The target is ferrous iron transport protein A: MVTPDVPPGTRVALRSGQWMTHLGVLGAMDVDLRIVHVGGEEHPLGLVWVRAHGLDCRLESVACAREWCIRVAVLPTALYDALNE

Our starting design is a 68-residue minibinder: SEEFDEFDKKIIRIAKKTASKLRGKPSEAAKIFREMVEEVRKITKSKAQQAIMISEILFVIKKILANS

Predicted complex (target, then binder):
């Protein structure tokens, strides 16, 4: 299992096809996340589970009170690319 | 969690409605998909959650149309 060490708060830009929903559906849109936690259960397709906020989650006048609000599986490549930026 | 379960119910409901409209007026597909997106935007203001819901709705629409 390849799980990159991704600091909390890292911004990850995911393109269509680089992520799957928690139901195993391939992501059809681009999405930007701010990482809270990376890892957990192994994913059957070798993706990496992440818990995150949407990038815009704390841009509104009311801060998000949750520790995380998005859980998706992402390609490790997308995490490595985010770390190299 | 209870929030994710609630989104799942809405995903199925919106997908069924959208698929029915697409069967009835396929030449209006662009309008029908815009209406679907607007429904999702009323449910959540999070762009990331919208992307998740829209991806799942599109998947369910494809399954409905393929199985009919």
């Amino acid at each position: 299992m390849v799980t990159p060490d991704v600091p909390p708060g890292t911004r990850v830009a995911l393109r269509s096809g680089q992520w799957m929903t928690h139901l195993g559906v391939l992501g059809a849109m681009d999405v930007d996340l701010r990482i809270v936690h990376v890892g957990g259960e192994e994913h059957p397709l070798g993706l990496v589970w992440v818990r995150a906020h949407g990038l815009d989650c704390r841009l509104e006048s009311v801060a998000c009170a949750r520790e995380w609000c998005i859980r998706v599986a992402v390609l490790p490549t997308a995490l490595y690319d985010a770390l190299n930026e | 969690s209870e929030e994710f379960d609630e989104f799942d119910k809405k995903i199925i409901r919106i997908a069924k409605k959208t698929a029915s409209k697409l069967r009835g007026k396929p030449s209006e597909a662009a309008k029908i998909f815009r209406e679907m997106v607007e429904e999702v935007r009323k449910i959540t203001k999070s762009k990331a959650q919208q992307a998740i819901m829209i991806s799942e709705i599109l998947f369910v629409i494809k399954k409905i149309l393929a199985n009919s």

Every structure and binding effect here is computed rather than measured.

We begin with E3I, in the binder's opening loop, where the glutamate just grazes target R66. The likely effect is that predicted binding gets neither stronger nor weaker. The isoleucine finds no lasting partner, and there was probably little to lose. The starting design remains the parent, meaning the best design so far, on which each round builds.

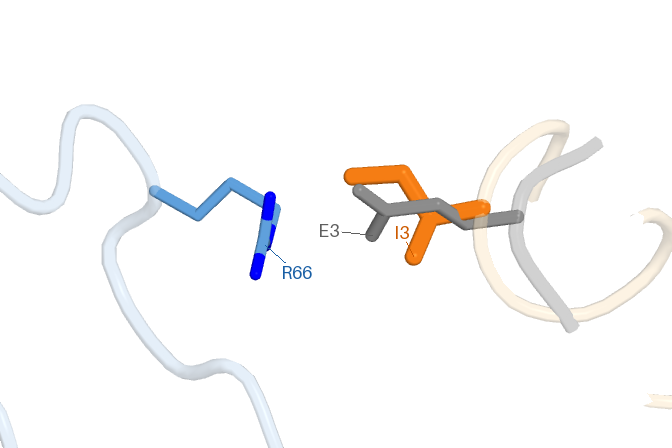
E3I near target R66, with the old side chain gray, the new one orange and the target blue. In every panel, a dashed line is a polar contact in that particular model; the text counts only contacts that most of the models share.

Next come A48P and E56D, both in binder helix 3. A48 rests on target I70, while E56 hydrogen-bonds to target T21 and lies against L23 and V25. The predicted outcome is a large loss of affinity, and we keep the parent. The variant has no reliable placement on the target. Proline may disturb the helix, or aspartate may be too short for its charge to sit comfortably, but we cannot separate the two.

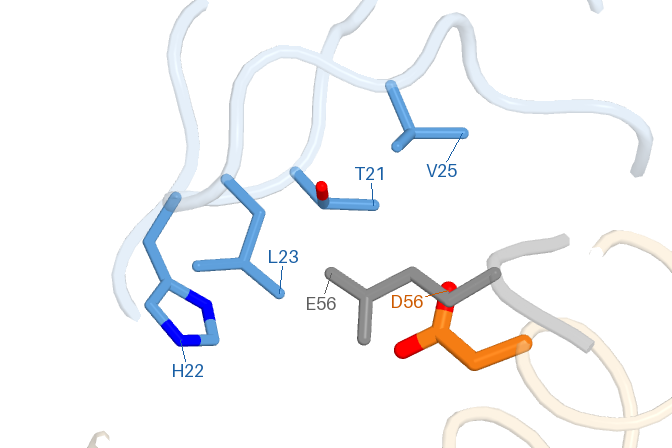
E56D, with the variant laid onto the parent's pose, beside target T21, H22, L23 and V25.

Consider I11S, in helix 1, where the isoleucine has no steady contact with the target. Relative to the parent, computed affinity rises, and we adopt the change. The serine makes no contact either, but binder F7 now meets target H22, and binder D8 hydrogen-bonds to H22 and touches L23. Perhaps the smaller side chain lets helix 1 settle closer.

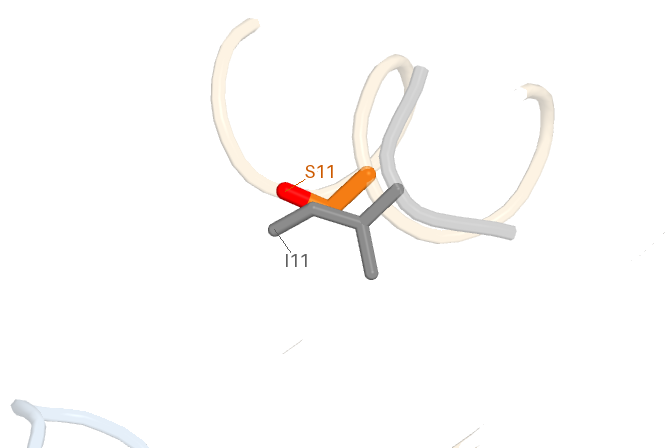
I11S, with no target residue close enough to draw.

This round combines F4M, F7L and S55T. Binder F4 lies against target H22, W68 and R71, and F7 against H22. On helix 3, S55 sits on target G27 and hydrogen-bonds to the backbone of A28. The likely effect is much weaker predicted binding, so the parent stays. M4 only brushes the target, L7 loses contact, and T55 shifts to target T21 and V25 without the backbone bond. Losing the rings could be costly, as could crowding a branched side chain against the target's loop.

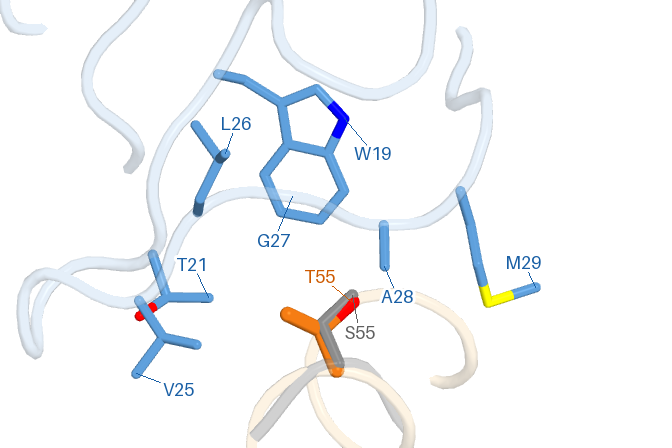
S55T among target W19, T21, V25, G27, A28 and M29.

Now we take Q49F, replacing a helix 3 glutamine that hydrogen-bonds to the backbone of target C69. The prediction is a loss of affinity, and the parent stands. The ring settles against target E67 and I70 but cannot make that bond, and binder F7 and D8 lose interactions with target H22. The new packing apparently fails to cover those losses.

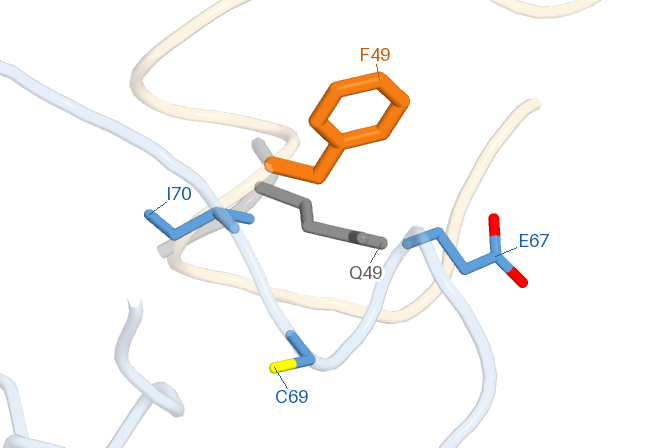
Q49F beside target E67, C69 and I70.

Consider E2N, L22I and E56N together. Binder E2, in the opening loop, and L22, in helix 1, have no lasting target partners, while E56 contacts target T21, L23 and V25. Modelled affinity is higher than the parent's, and all three carry forward. N2 and I22 stay out of contact, while N56 keeps the T21 hydrogen bond and the L23 contact. A neutral amide may suit this partly hydrophobic patch better than a carboxylate, though its contribution is not isolated.

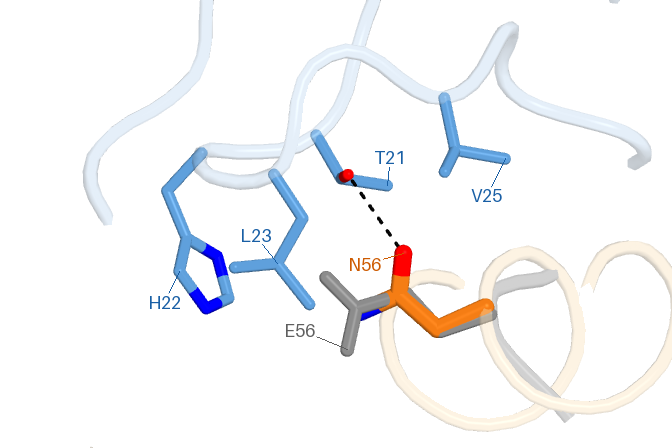
E56N beside target T21, H22, L23 and V25.

We move to F4Y, F7Y and Q49F. In this parent, F4 touches target W68 and C69, F7 has no steady partner, and Q49 only skims target C69 and I70. Binding is expected to get stronger, and this becomes the parent. Y4 hydrogen-bonds to the target backbone at R66, C69 and R71, Y7 bonds to target E67, and F49 lies against E67 and I70. Binder E3 also trades its salt bridge from target R66 to R51.

The added hydroxyls plausibly help anchor the rings. Q49F, unfavorable alone, may cost less now that the glutamine's bond is already gone, but the credit belongs to the set.

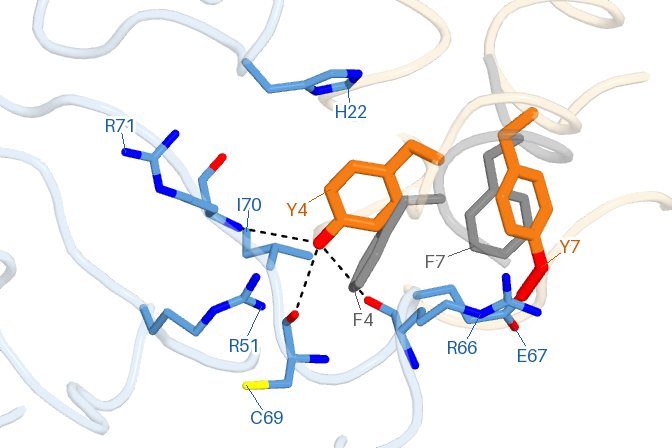
F4Y and F7Y among target H22, R51, R66, E67, C69 and R71.

The next round brings E3A, E38A and K62E. Binder E3 pairs with target R51 and contacts R66, while E38 in helix 2 and K62 in helix 3 make no steady contact. The predicted outcome is essentially unchanged affinity, so we retain the parent. None of the new residues engages the target, and binder Y4 loses its bond to target R71. The contacts do not explain why these losses cost so little.

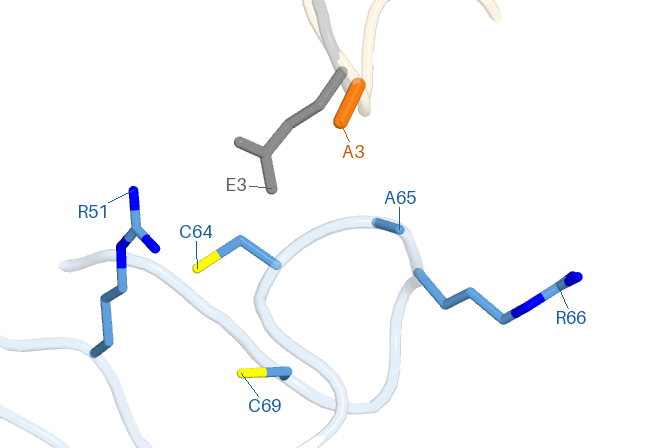
E3A near target R51, C64, A65, R66 and C69.

Consider A51L, in helix 3, where the alanine nestles against target W19 and M29. Computed affinity falls far below the parent's, and we drop the change. No dependable bound structure emerges. Although the neighbors are hydrophobic, the space probably fits a methyl group and little more.

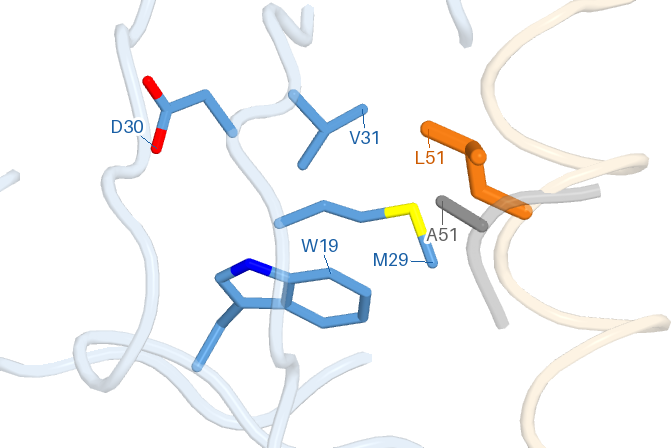
A51L beside target W19, M29, D30 and V31.

Now come E6K in helix 1 and V60T in helix 3, neither at a position in steady contact with the target. The likely effect is stronger predicted binding, and both pass into the parent. The new residues also stay off the target. Binder E3 regains its salt bridge to target R66, while Y4 loses its bond to target C69. Any benefit seems indirect, perhaps through altered charge or helix position.

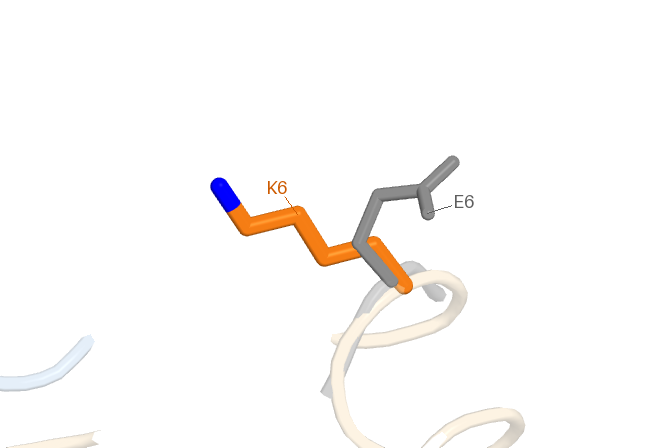
E6K, with no target residue near enough to show.

We turn to Y4Q and I43K. Binder Y4 leans on target H22 and R66 and bonds to the backbone of R66 and R71, while I43, in helix 2, has no target partner. The prediction is a large loss of affinity, so neither is kept. Q4 still bonds to target R71 and adds a bond to H22, but binder E3 loses both salt bridges. The tyrosine may hold this loop in place, although K43, without touching the target, could also unsettle the fold.

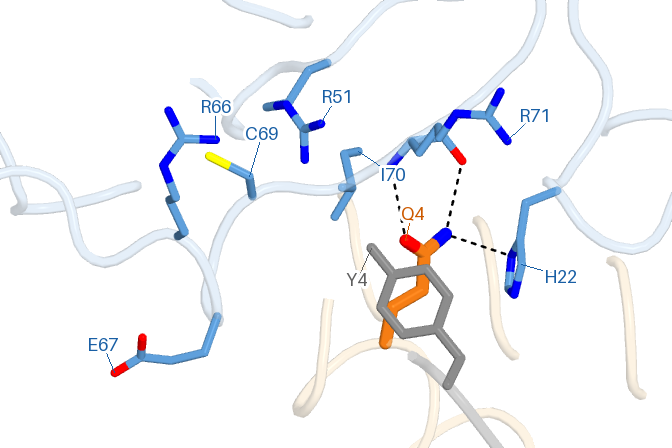
Y4Q among target H22, R51, R66, I70 and R71.

Consider Y7F, K47R and I52F. Binder Y7 hydrogen-bonds to target E67. In helix 3, K47 holds target D56 through a backbone hydrogen bond, and I52 sits among target W19, T21, I70 and V72. Modelled affinity drops sharply, leaving the parent in place. Without a trustworthy pose, we cannot read new contacts. Phenylalanine may overfill the hollow around position 52, and at position 7 it lacks the bonding hydroxyl.

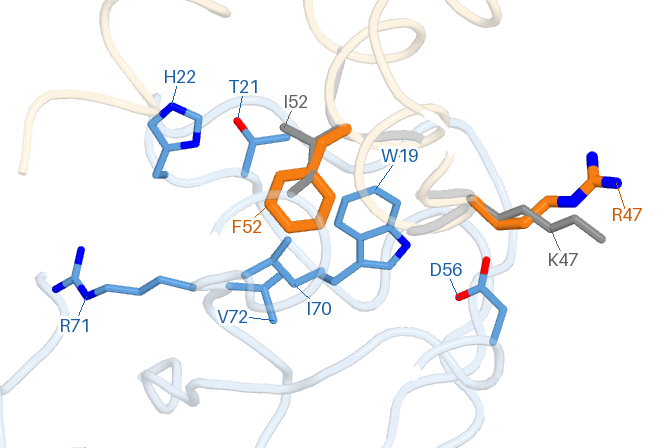
I52F and K47R with target W19, T21, D56, I70 and V72.

Next are Y4E, A51I and S55M. Binder Y4 bonds to target R66 and R71, A51 touches target W19 and M29, and S55 bonds to target A28. Binding is expected to get much weaker, and the parent stays. The binder's placement is uncertain. Enlarging two small residues may push helix 3 away, consistent with A51L, though losing the tyrosine could matter too.

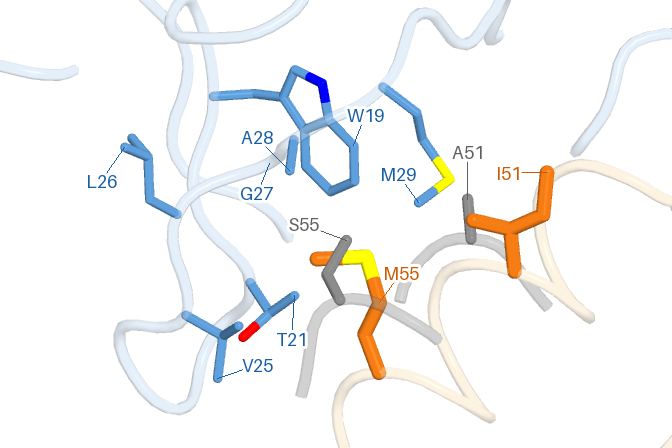
S55M and A51I against target W19, T21, G27, A28 and M29.

This round tries E3V, F49V and S55A. Binder E3 bridges to target R51 and R66, F49 covers target E67 and I70, and S55 has its bond to target A28. The predicted outcome is a steep loss of affinity, so we discard the set. V3 touches target C69, V49 loses contact, and A55 only grazes the target's loop. Binder Y4 and Y7 each lose a hydrogen bond too. Smallness alone may not suffice at position 55, but any of the three changes could contribute.

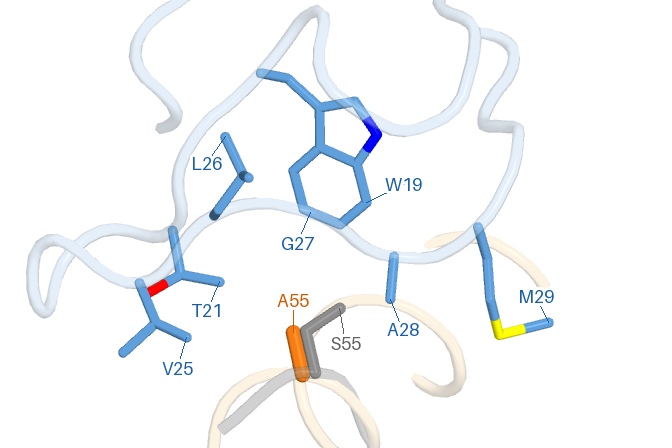
S55A near target T21, V25, L26, G27 and A28.

Consider E3F and Y7R, replacing the binder's salt bridge partner for target R51 and R66 and its hydrogen bond partner for target E67. Relative to the parent, computed affinity is lowered, and neither carries forward. F3 rests on R66 and E67, and R7 forms a salt bridge with E67, but binder Y4 lets go of R66. The new charge pair apparently cannot offset the disruption nearby.

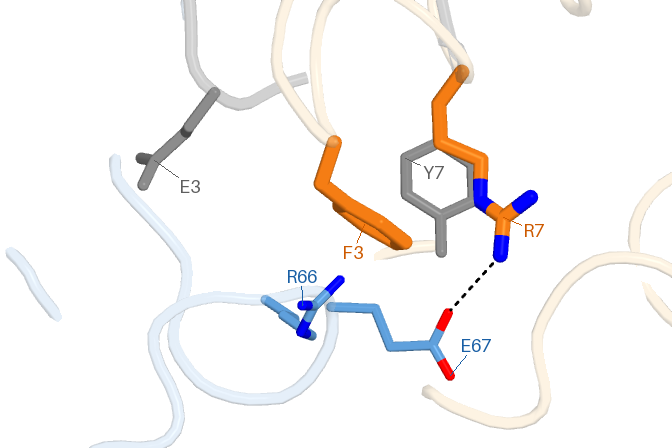
E3F and Y7R near target R66 and E67, with the old binder laid onto the new pose.

Now take Y4F and D8S. Binder Y4 bonds to the target backbone at R66 and R71, while D8, in helix 1, bonds to target H22 and touches L23. The likely effect is much weaker predicted binding, and we keep the parent. F4 lies against target H22, W68 and C69 without those backbone bonds, and S8 scarcely reaches the target. Binder E3 and Y7 lose their polar links as well, suggesting that these interactions support one another.

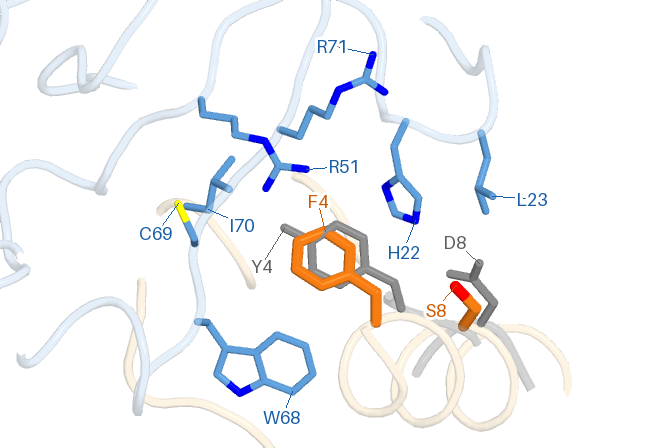
Y4F and D8S among target H22, L23, W68, C69 and R71.

The best design overall carries E2N, F4Y, E6K, F7Y, I11S, L22I, Q49F, E56N and V60T. It has a confidently modelled interface and is predicted to bind far better than the start.

Its sequence is: SNEYDKYDKKSIRIAKKTASKIRGKPSEAAKIFREMVEEVRKITKSKAFQAIMISNILFTIKKILANS

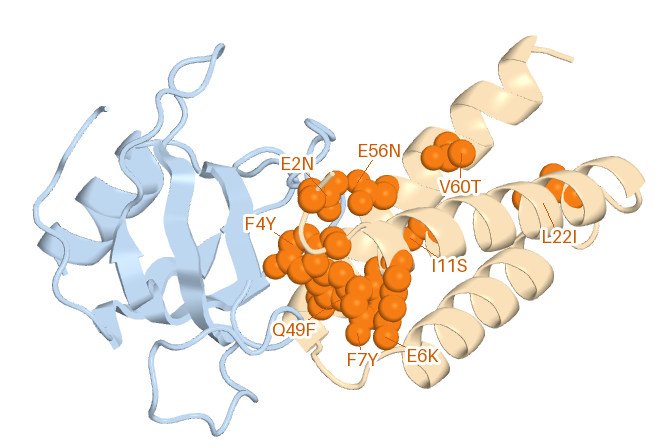
The final complex, with the target pale blue, the binder pale orange and side chains that differ from the start as orange spheres.

So what does this target want? The predictions favor a closely fitting helix 3: a small A51 against target W19 and M29, an aliphatic I52 among target W19, I70 and V72, and a small hydroxyl at S55 for the backbone of target A28. Binder N56 offers a neutral hydrogen bond to target T21, while A48, F49, I54 and F59 supply the surrounding hydrophobic packing.

They also favor a polar network near the binder's beginning, with Y4 reaching the target backbone at R66 and R71, Y7 reaching target E67, and D8 reaching target H22. Binder E3's salt bridges appear more dispensable, and changes outside the interface, such as I11S, can help.

The predictions argue most directly against bulk at binder position 51. With less certainty, because the changes came in groups, they also discourage proline at 48, a ring at 52, replacing S55, and giving up the tyrosines or D8.